Interviewer: An arginine sits amid hydrophobic side chains at this site on Mini-ribonuclease 3 from Cyanobacteriota, the target of a 91-residue minibinder.

The target sequence is: MDSQEEEPIDRIDRQDEPPTSDLSWVQACLASTVQLHQKISPSQVQQISPAALAYVGDAIYELYARMFYLLPLQRLETYHRLVVAQVRAETQALHLRSLIPHLREAELEIVRRGRNASTGRPKRLDPEIYQQATSLETLIGYLYLTDIPRLTELLQKLHLEQE

The starting binder is: SDLAEEIEKAIDNYPNLSPKVKEIFRKELELVRKYVKNNPILQKILLLIILILLISVAQRLSNKEEIEEVAEEEYPIFEKRIKKFKELEEQ

Modelled complex:
Amino acid sequence: MDSQEEEPIDRIDRQDEPPTSDLSWVQACLASTVQLHQKISPSQVQQISPAALAYVGDAIYELYARMFYLLPLQRLETYHRLVVAQVRAETQALHLRSLIPHLREAELEIVRRGRNASTGRPKRLDPEIYQQATSLETLIGYLYLTDIPRLTELLQKLHLEQE
Amino acid sequence: SDLAEEIEKAIDNYPNLSPKVKEIFRKELELVRKYVKNNPILQKILLLIILILLISVAQRLSNKEEIEEVAEEEYPIFEKRIKKFKELEEQ
């Protein structure tokens, strides 16, 4: 029987966070992800196919977007819509194009390998958009495994904040 | 205990989740356990995504119908992600 929307209270929130909030647990779990990341040598990464790198990147990009919008707490529908808008292939393709001028030569090579490895037939998705989205994911997966500071720098350029 | 066990406890202990929504989260957890068990890095990332979804659903101001709609929209996306990984491993 819960509140009807109108969360009454005068403690709506203070940052002193009520004990029932699980957000501190989420933050701790995300911090532990860095501790769980195994160090992978450059030669080991070269053995990972671009398609597998894209799979890692898809998961990391979604995790980043979901954490980006996690606070402040918004209604569920708003949160869901914001996240979905960022993880759509069309948005990922736009993000890749905006990053291209900032990429190093080795990163451009990873992008090209991701484009060349993107096979499959999205039934209603423009093939070029799918290839560009997959290339972004390949790059993100590669940098997550090899250079997290660089990954962070590039993700910050994407300007997920929308007014 | 491990992250998957913590997620199971969270699913069981959130009282505002309908049985249908709990089943959806259990199916997502099972997909990760079954099809991603050989890649511990990816497994943990996907488990964190499930946990964040669960926390988002459980903590935000929402009614029962809105929660069910979001969970039903998220499951096919998650399932497709797992199937894509499974196809890659079969090559």

How does the binder meet that arginine?

Designer: Binder helix 3 lays hydrophobic residues against it, target R66, while helix 4 supplies a salt bridge. All structures and rankings here are computed predictions, untested by experiment.

Interviewer: The first binder substitution is E74D. That helix 4 glutamate pairs with target R66 and hydrogen-bonds to target H80. What happens?

Designer: The variant ranks far lower, with no reliable placement on the target. Aspartate keeps the charge but may be too short to reach both partners.

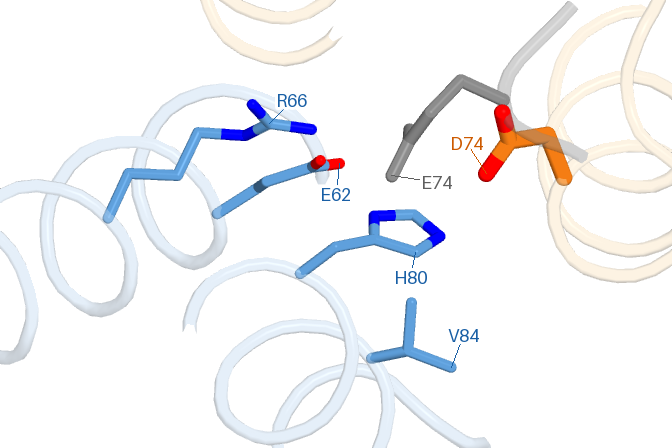
Binder E74D, with the old side chain gray, the new one orange, and target E62, R66, H80 and V84 blue. Each close-up shows one of several predicted models, with close polar atoms joined by dashes; a bond that most other predictions lack is treated as absent in the text.

Interviewer: And Q59T+V70I? Binder Q59, in helix 3, grazes target L73, while V70, in helix 4, rests against target L76 and H80.

Designer: That ranks lower. Both keep those partners, but contacts elsewhere with target E77 and A51 disappear. Extra bulk at 70 might shift the helix, though the substitutions aren't tested separately.

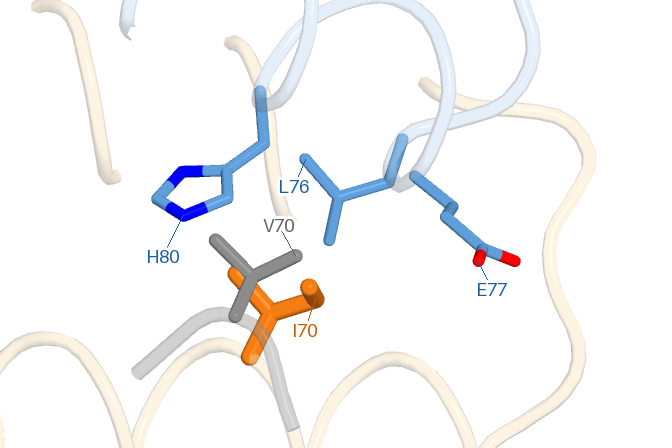
Binder V70I beside target L76, E77 and H80.

Interviewer: E74A+R81Y changes the partner of target R66 along with binder R81, which touches target Y55 and pairs with target D58 and E62.

Designer: It ranks far lower, and no dependable complex emerges. Removing salt bridges at both helix 4 positions is the likely cause.

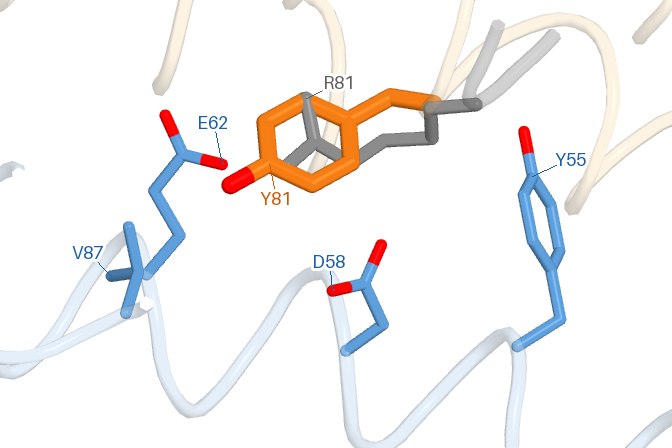
Binder R81Y, overlaid on the earlier pose, with target Y55, D58 and E62.

Interviewer: What about E66V+I82V, also in helix 4? Binder E66 pairs with target R75 and hydrogen-bonds to the target's E77 backbone; I82 brushes target Y55.

Designer: Far lower again, with the placement uncertain. Valine cannot make the glutamate's polar contacts, which may matter, although I82V could contribute.

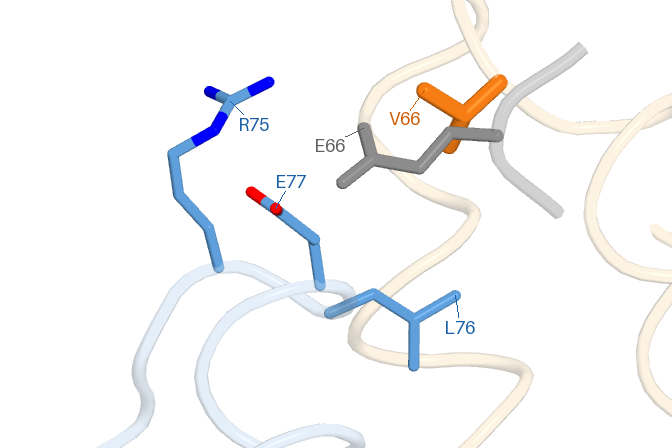
Binder E66V, overlaid on the earlier pose, with target R75, L76 and E77.

Interviewer: Next is L61K+E69R. Binder loop residue L61 skims target R75, and E69, in helix 4, has no lasting contact.

Designer: This ranks higher and becomes the working design. Binder K61 has no steady partner, but R69 forms a salt bridge with target E77. Reversing the charge near that glutamate plausibly helps, though the credit belongs to the pair.

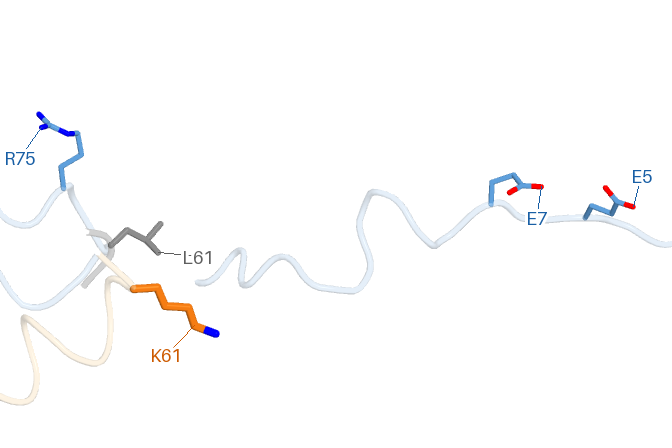
Binder L61K with target E5, E7 and R75.

Interviewer: From there, V57R+S62L? Binder V57, in helix 3, and S62, in the loop, both touch target L76.

Designer: The ranking falls a long way, and the binder has no trustworthy pose. Larger side chains may overcrowd the space around that leucine.

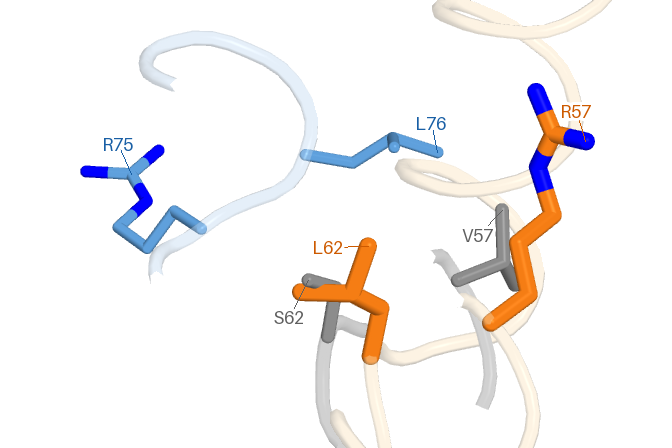
Binder V57R+S62L near target R75 and L76.

Interviewer: How does K44N fare? This helix 3 lysine hydrogen-bonds to the target's S32 backbone and lies against target T33 and L36.

Designer: It ranks about level, so the working design stays. Asparagine keeps only the target L36 contact, suggesting the hydrogen bond is dispensable.

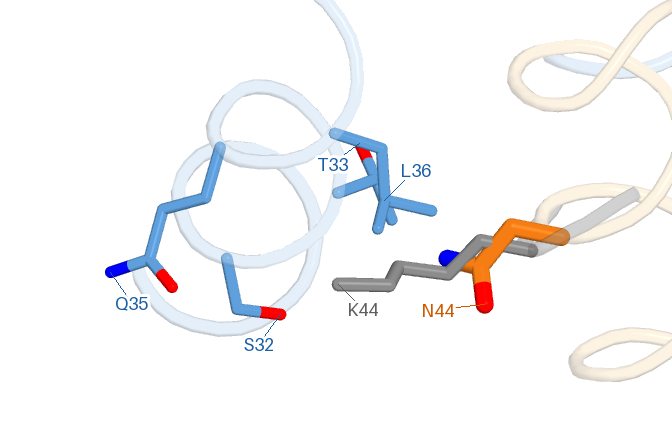
Binder K44N with target S32, T33, Q35 and L36.

Interviewer: Then S62V+E73Y. Binder S62 touches target L76, and E73, in helix 4, hydrogen-bonds to target H80.

Designer: This pair ranks far lower. Both new residues still touch those partners, but the hydrogen bond goes. Such modest contact changes don't explain so large a drop.

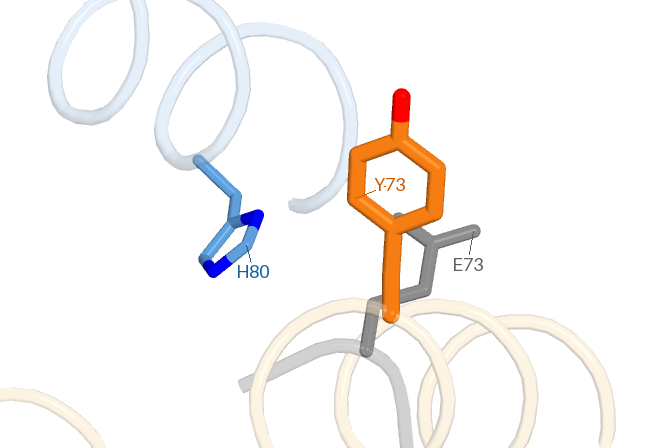
Binder E73Y beside target H80.

Interviewer: And K44Q+R81Y? The lysine meets target S32, T33 and L36; the arginine meets target Y55, D58 and E62.

Designer: It lands far lower. Glutamine keeps target L36, and tyrosine touches both acids without balancing their charge, though binder K84 now pairs with target D58. Since K44N is tolerated, losing the arginine is the likelier cause.

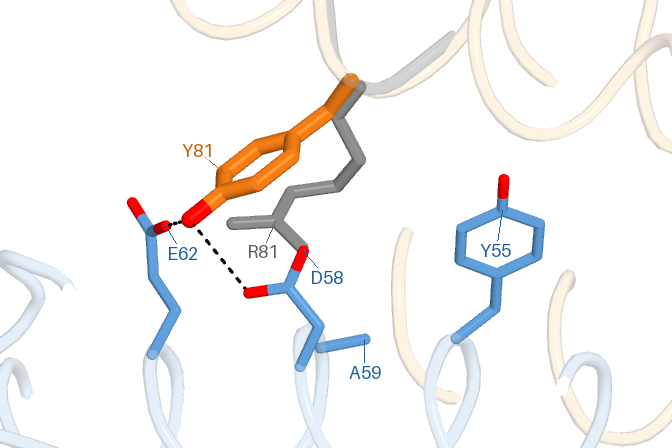
Binder R81Y with target Y55, D58, A59 and E62.

Interviewer: What does I45A+E66Q do? Binder I45, in helix 3, nestles against target A59, I60 and Y144, while E66 engages target R75, L76 and E77.

Designer: It ranks lower. Both replacements make only glancing contact. Alanine probably underfills a hydrophobic patch, and glutamine gives up the salt bridge; either could be responsible.

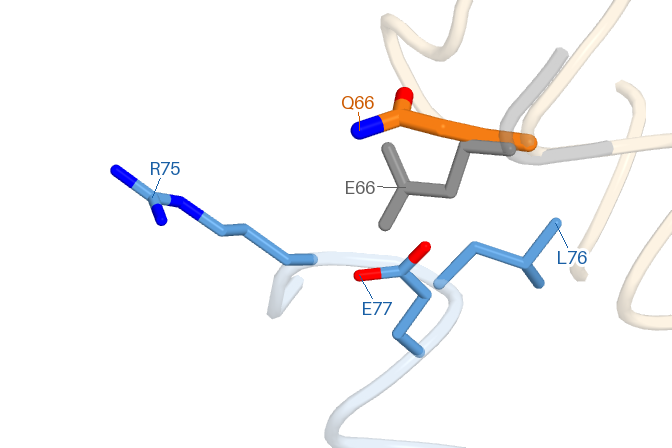
Binder E66Q with target R75, L76 and E77.

Interviewer: Another round tries I49L, where the helix 3 isoleucine touches target A59 and L63.

Designer: That ranks higher and joins the working design. Leucine meets target E62, L63 and R66, with a backbone hydrogen bond to that arginine. Moving the side chain's branch outward seems to improve the fit, and leucine generally suits helices.

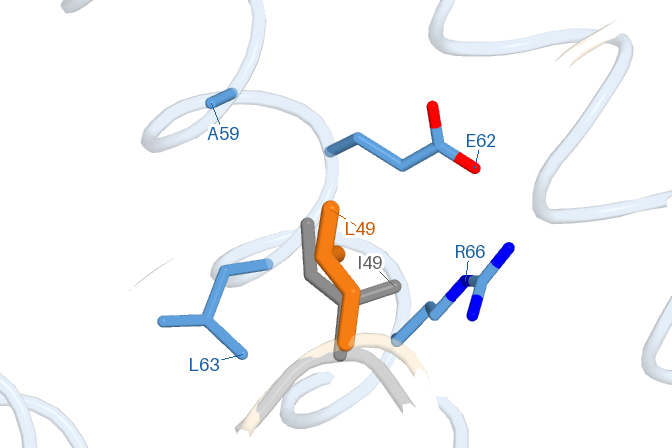
Binder I49L among target A59, E62, L63 and R66.

Interviewer: And the same swap one turn along, I52L? That isoleucine contacts target R66 and M67.

Designer: Here the design ranks lower. Leucine touches target L63 and M67, but neither it nor binder L53 retains contact with target R66. This position may prefer a branch close to the backbone.

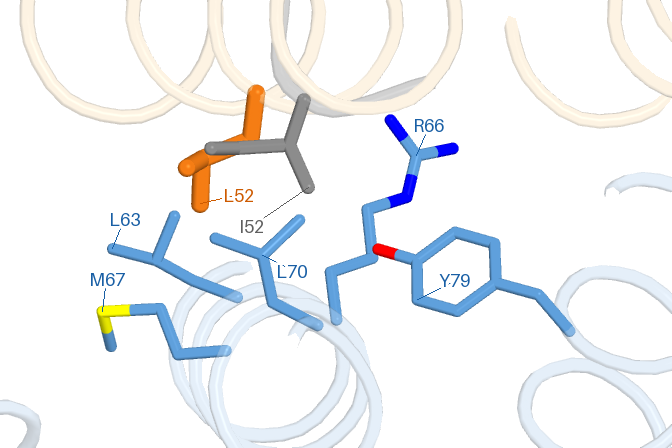
Binder I52L with target L63, R66, M67, L70 and Y79.

Interviewer: What of R60Y? This loop arginine hydrogen-bonds to the target backbone at Y69, L70 and Q74, and leans on target L73, L76 and Y79.

Designer: It comes out lower. Tyrosine preserves the nonpolar contacts but hydrogen-bonds only to target L70. Its hydroxyl probably cannot replace arginine's spread of donors.

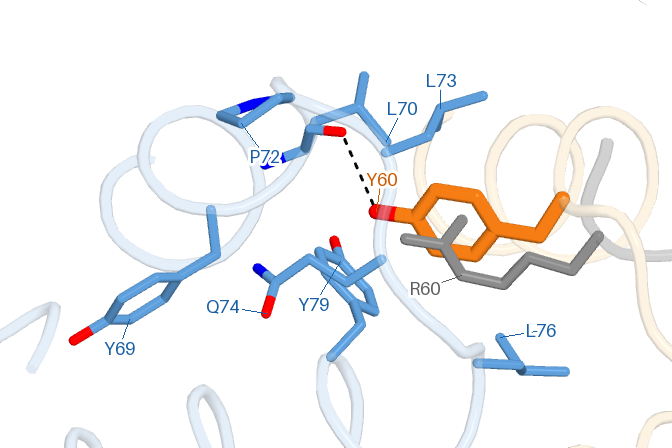
Binder R60Y with target Y69, L70, L73, Q74, L76 and Y79.

Interviewer: Consider L48I+E66K. Binder L48, in helix 3, touches target L63, and E66 pairs with target R75 while sitting near the like-charged target E77.

Designer: The combination ranks lower. Isoleucine adds target C29, and lysine pairs with target E77 but faces positive R75. Binder L49 and L53 also lose target R66. Repulsion or that lost packing could outweigh the gains.

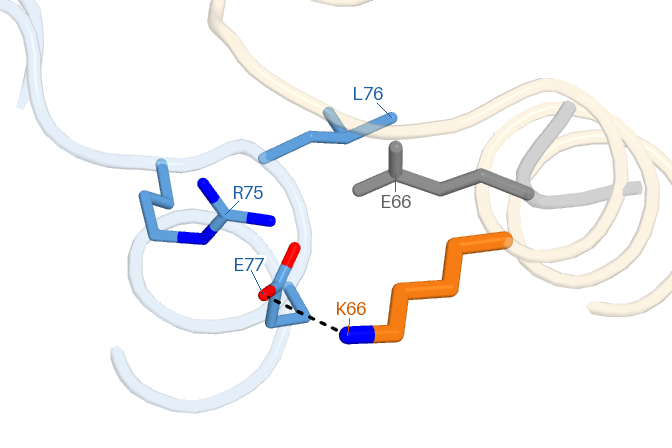
Binder E66K with target R75, L76 and E77.

Interviewer: How about L48N+E74V, where leucine meets target L63 and glutamate pairs with target R66?

Designer: It ranks far lower, without a credible docked arrangement. That fits the other losses of binder E74, although a polar asparagine facing a leucine may also hurt.

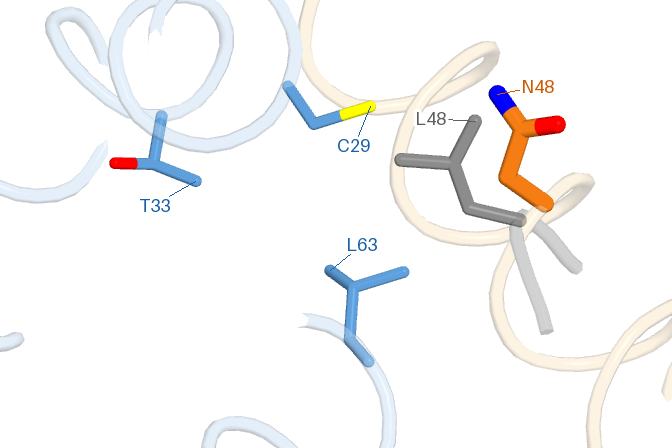
Binder L48N near target C29, T33 and L63.

Interviewer: And K44L+I52V? The lysine contacts target S32, T33 and L36, and the isoleucine target R66 and M67.

Designer: This ranks higher and is carried forward. Leucine lies against target T33 and L36, while valine keeps target R66 and M67 and adds L63. Leucine may suit that largely nonpolar patch, and valine retains the branching that I52L removes. Neither substitution is isolated.

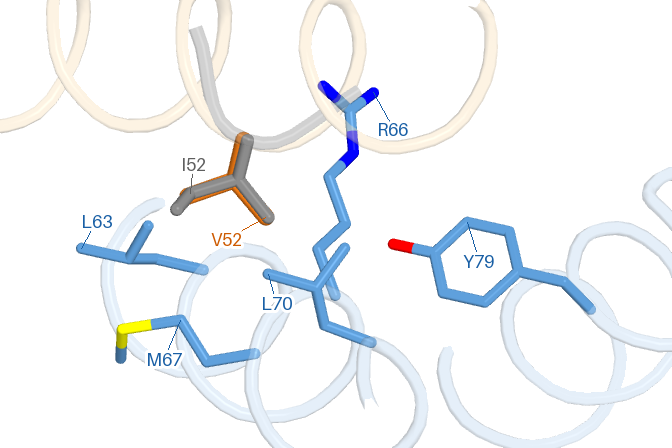
Binder I52V with target L63, R66, M67, L70 and Y79.

Interviewer: Which design is best overall?

Designer: The one carrying K44L+I49L+I52V+L61K+E69R. It ranks far higher than the start, with a confidently predicted interface.

Its sequence is: SDLAEEIEKAIDNYPNLSPKVKEIFRKELELVRKYVKNNPILQLILLLLILVLLISVAQRKSNKEEIERVAEEEYPIFEKRIKKFKELEEQ

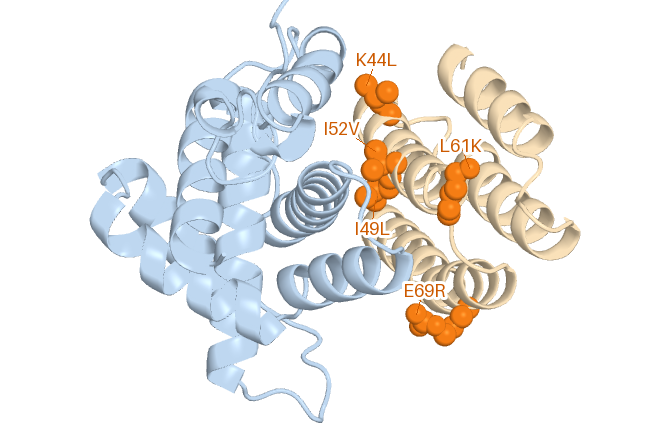
The final complex, with the target pale blue, the binder pale orange and side chains that differ from the start as orange spheres.

Interviewer: So what does this target want from a binder?

Designer: The predictions favor a hydrophobic face on helix 3, with binder L44, I45, L48, L49 and V52 covering the target from T33 and L36 across to L63, R66 and M67. Shape matters there: leucine is preferred at 49, but valine or isoleucine at 52.

Around that face, they favor glutamate at binder 74 for target R66 and H80, arginine at 81 for target D58 and E62, and arginine at 60 for the target backbone. Glutamate also looks preferable at binder 66, and K61 with R69 helps as a pair, although the salt bridges from 66 and 69 don't persist in the final model.

They disfavor shortening binder E74 or trading R60 for tyrosine. On the less certain evidence of paired substitutions, they also disfavor removing the charge at binder 73, 74 or 81, shrinking I45, and adding bulk at 57, 62 or 70 around target L76.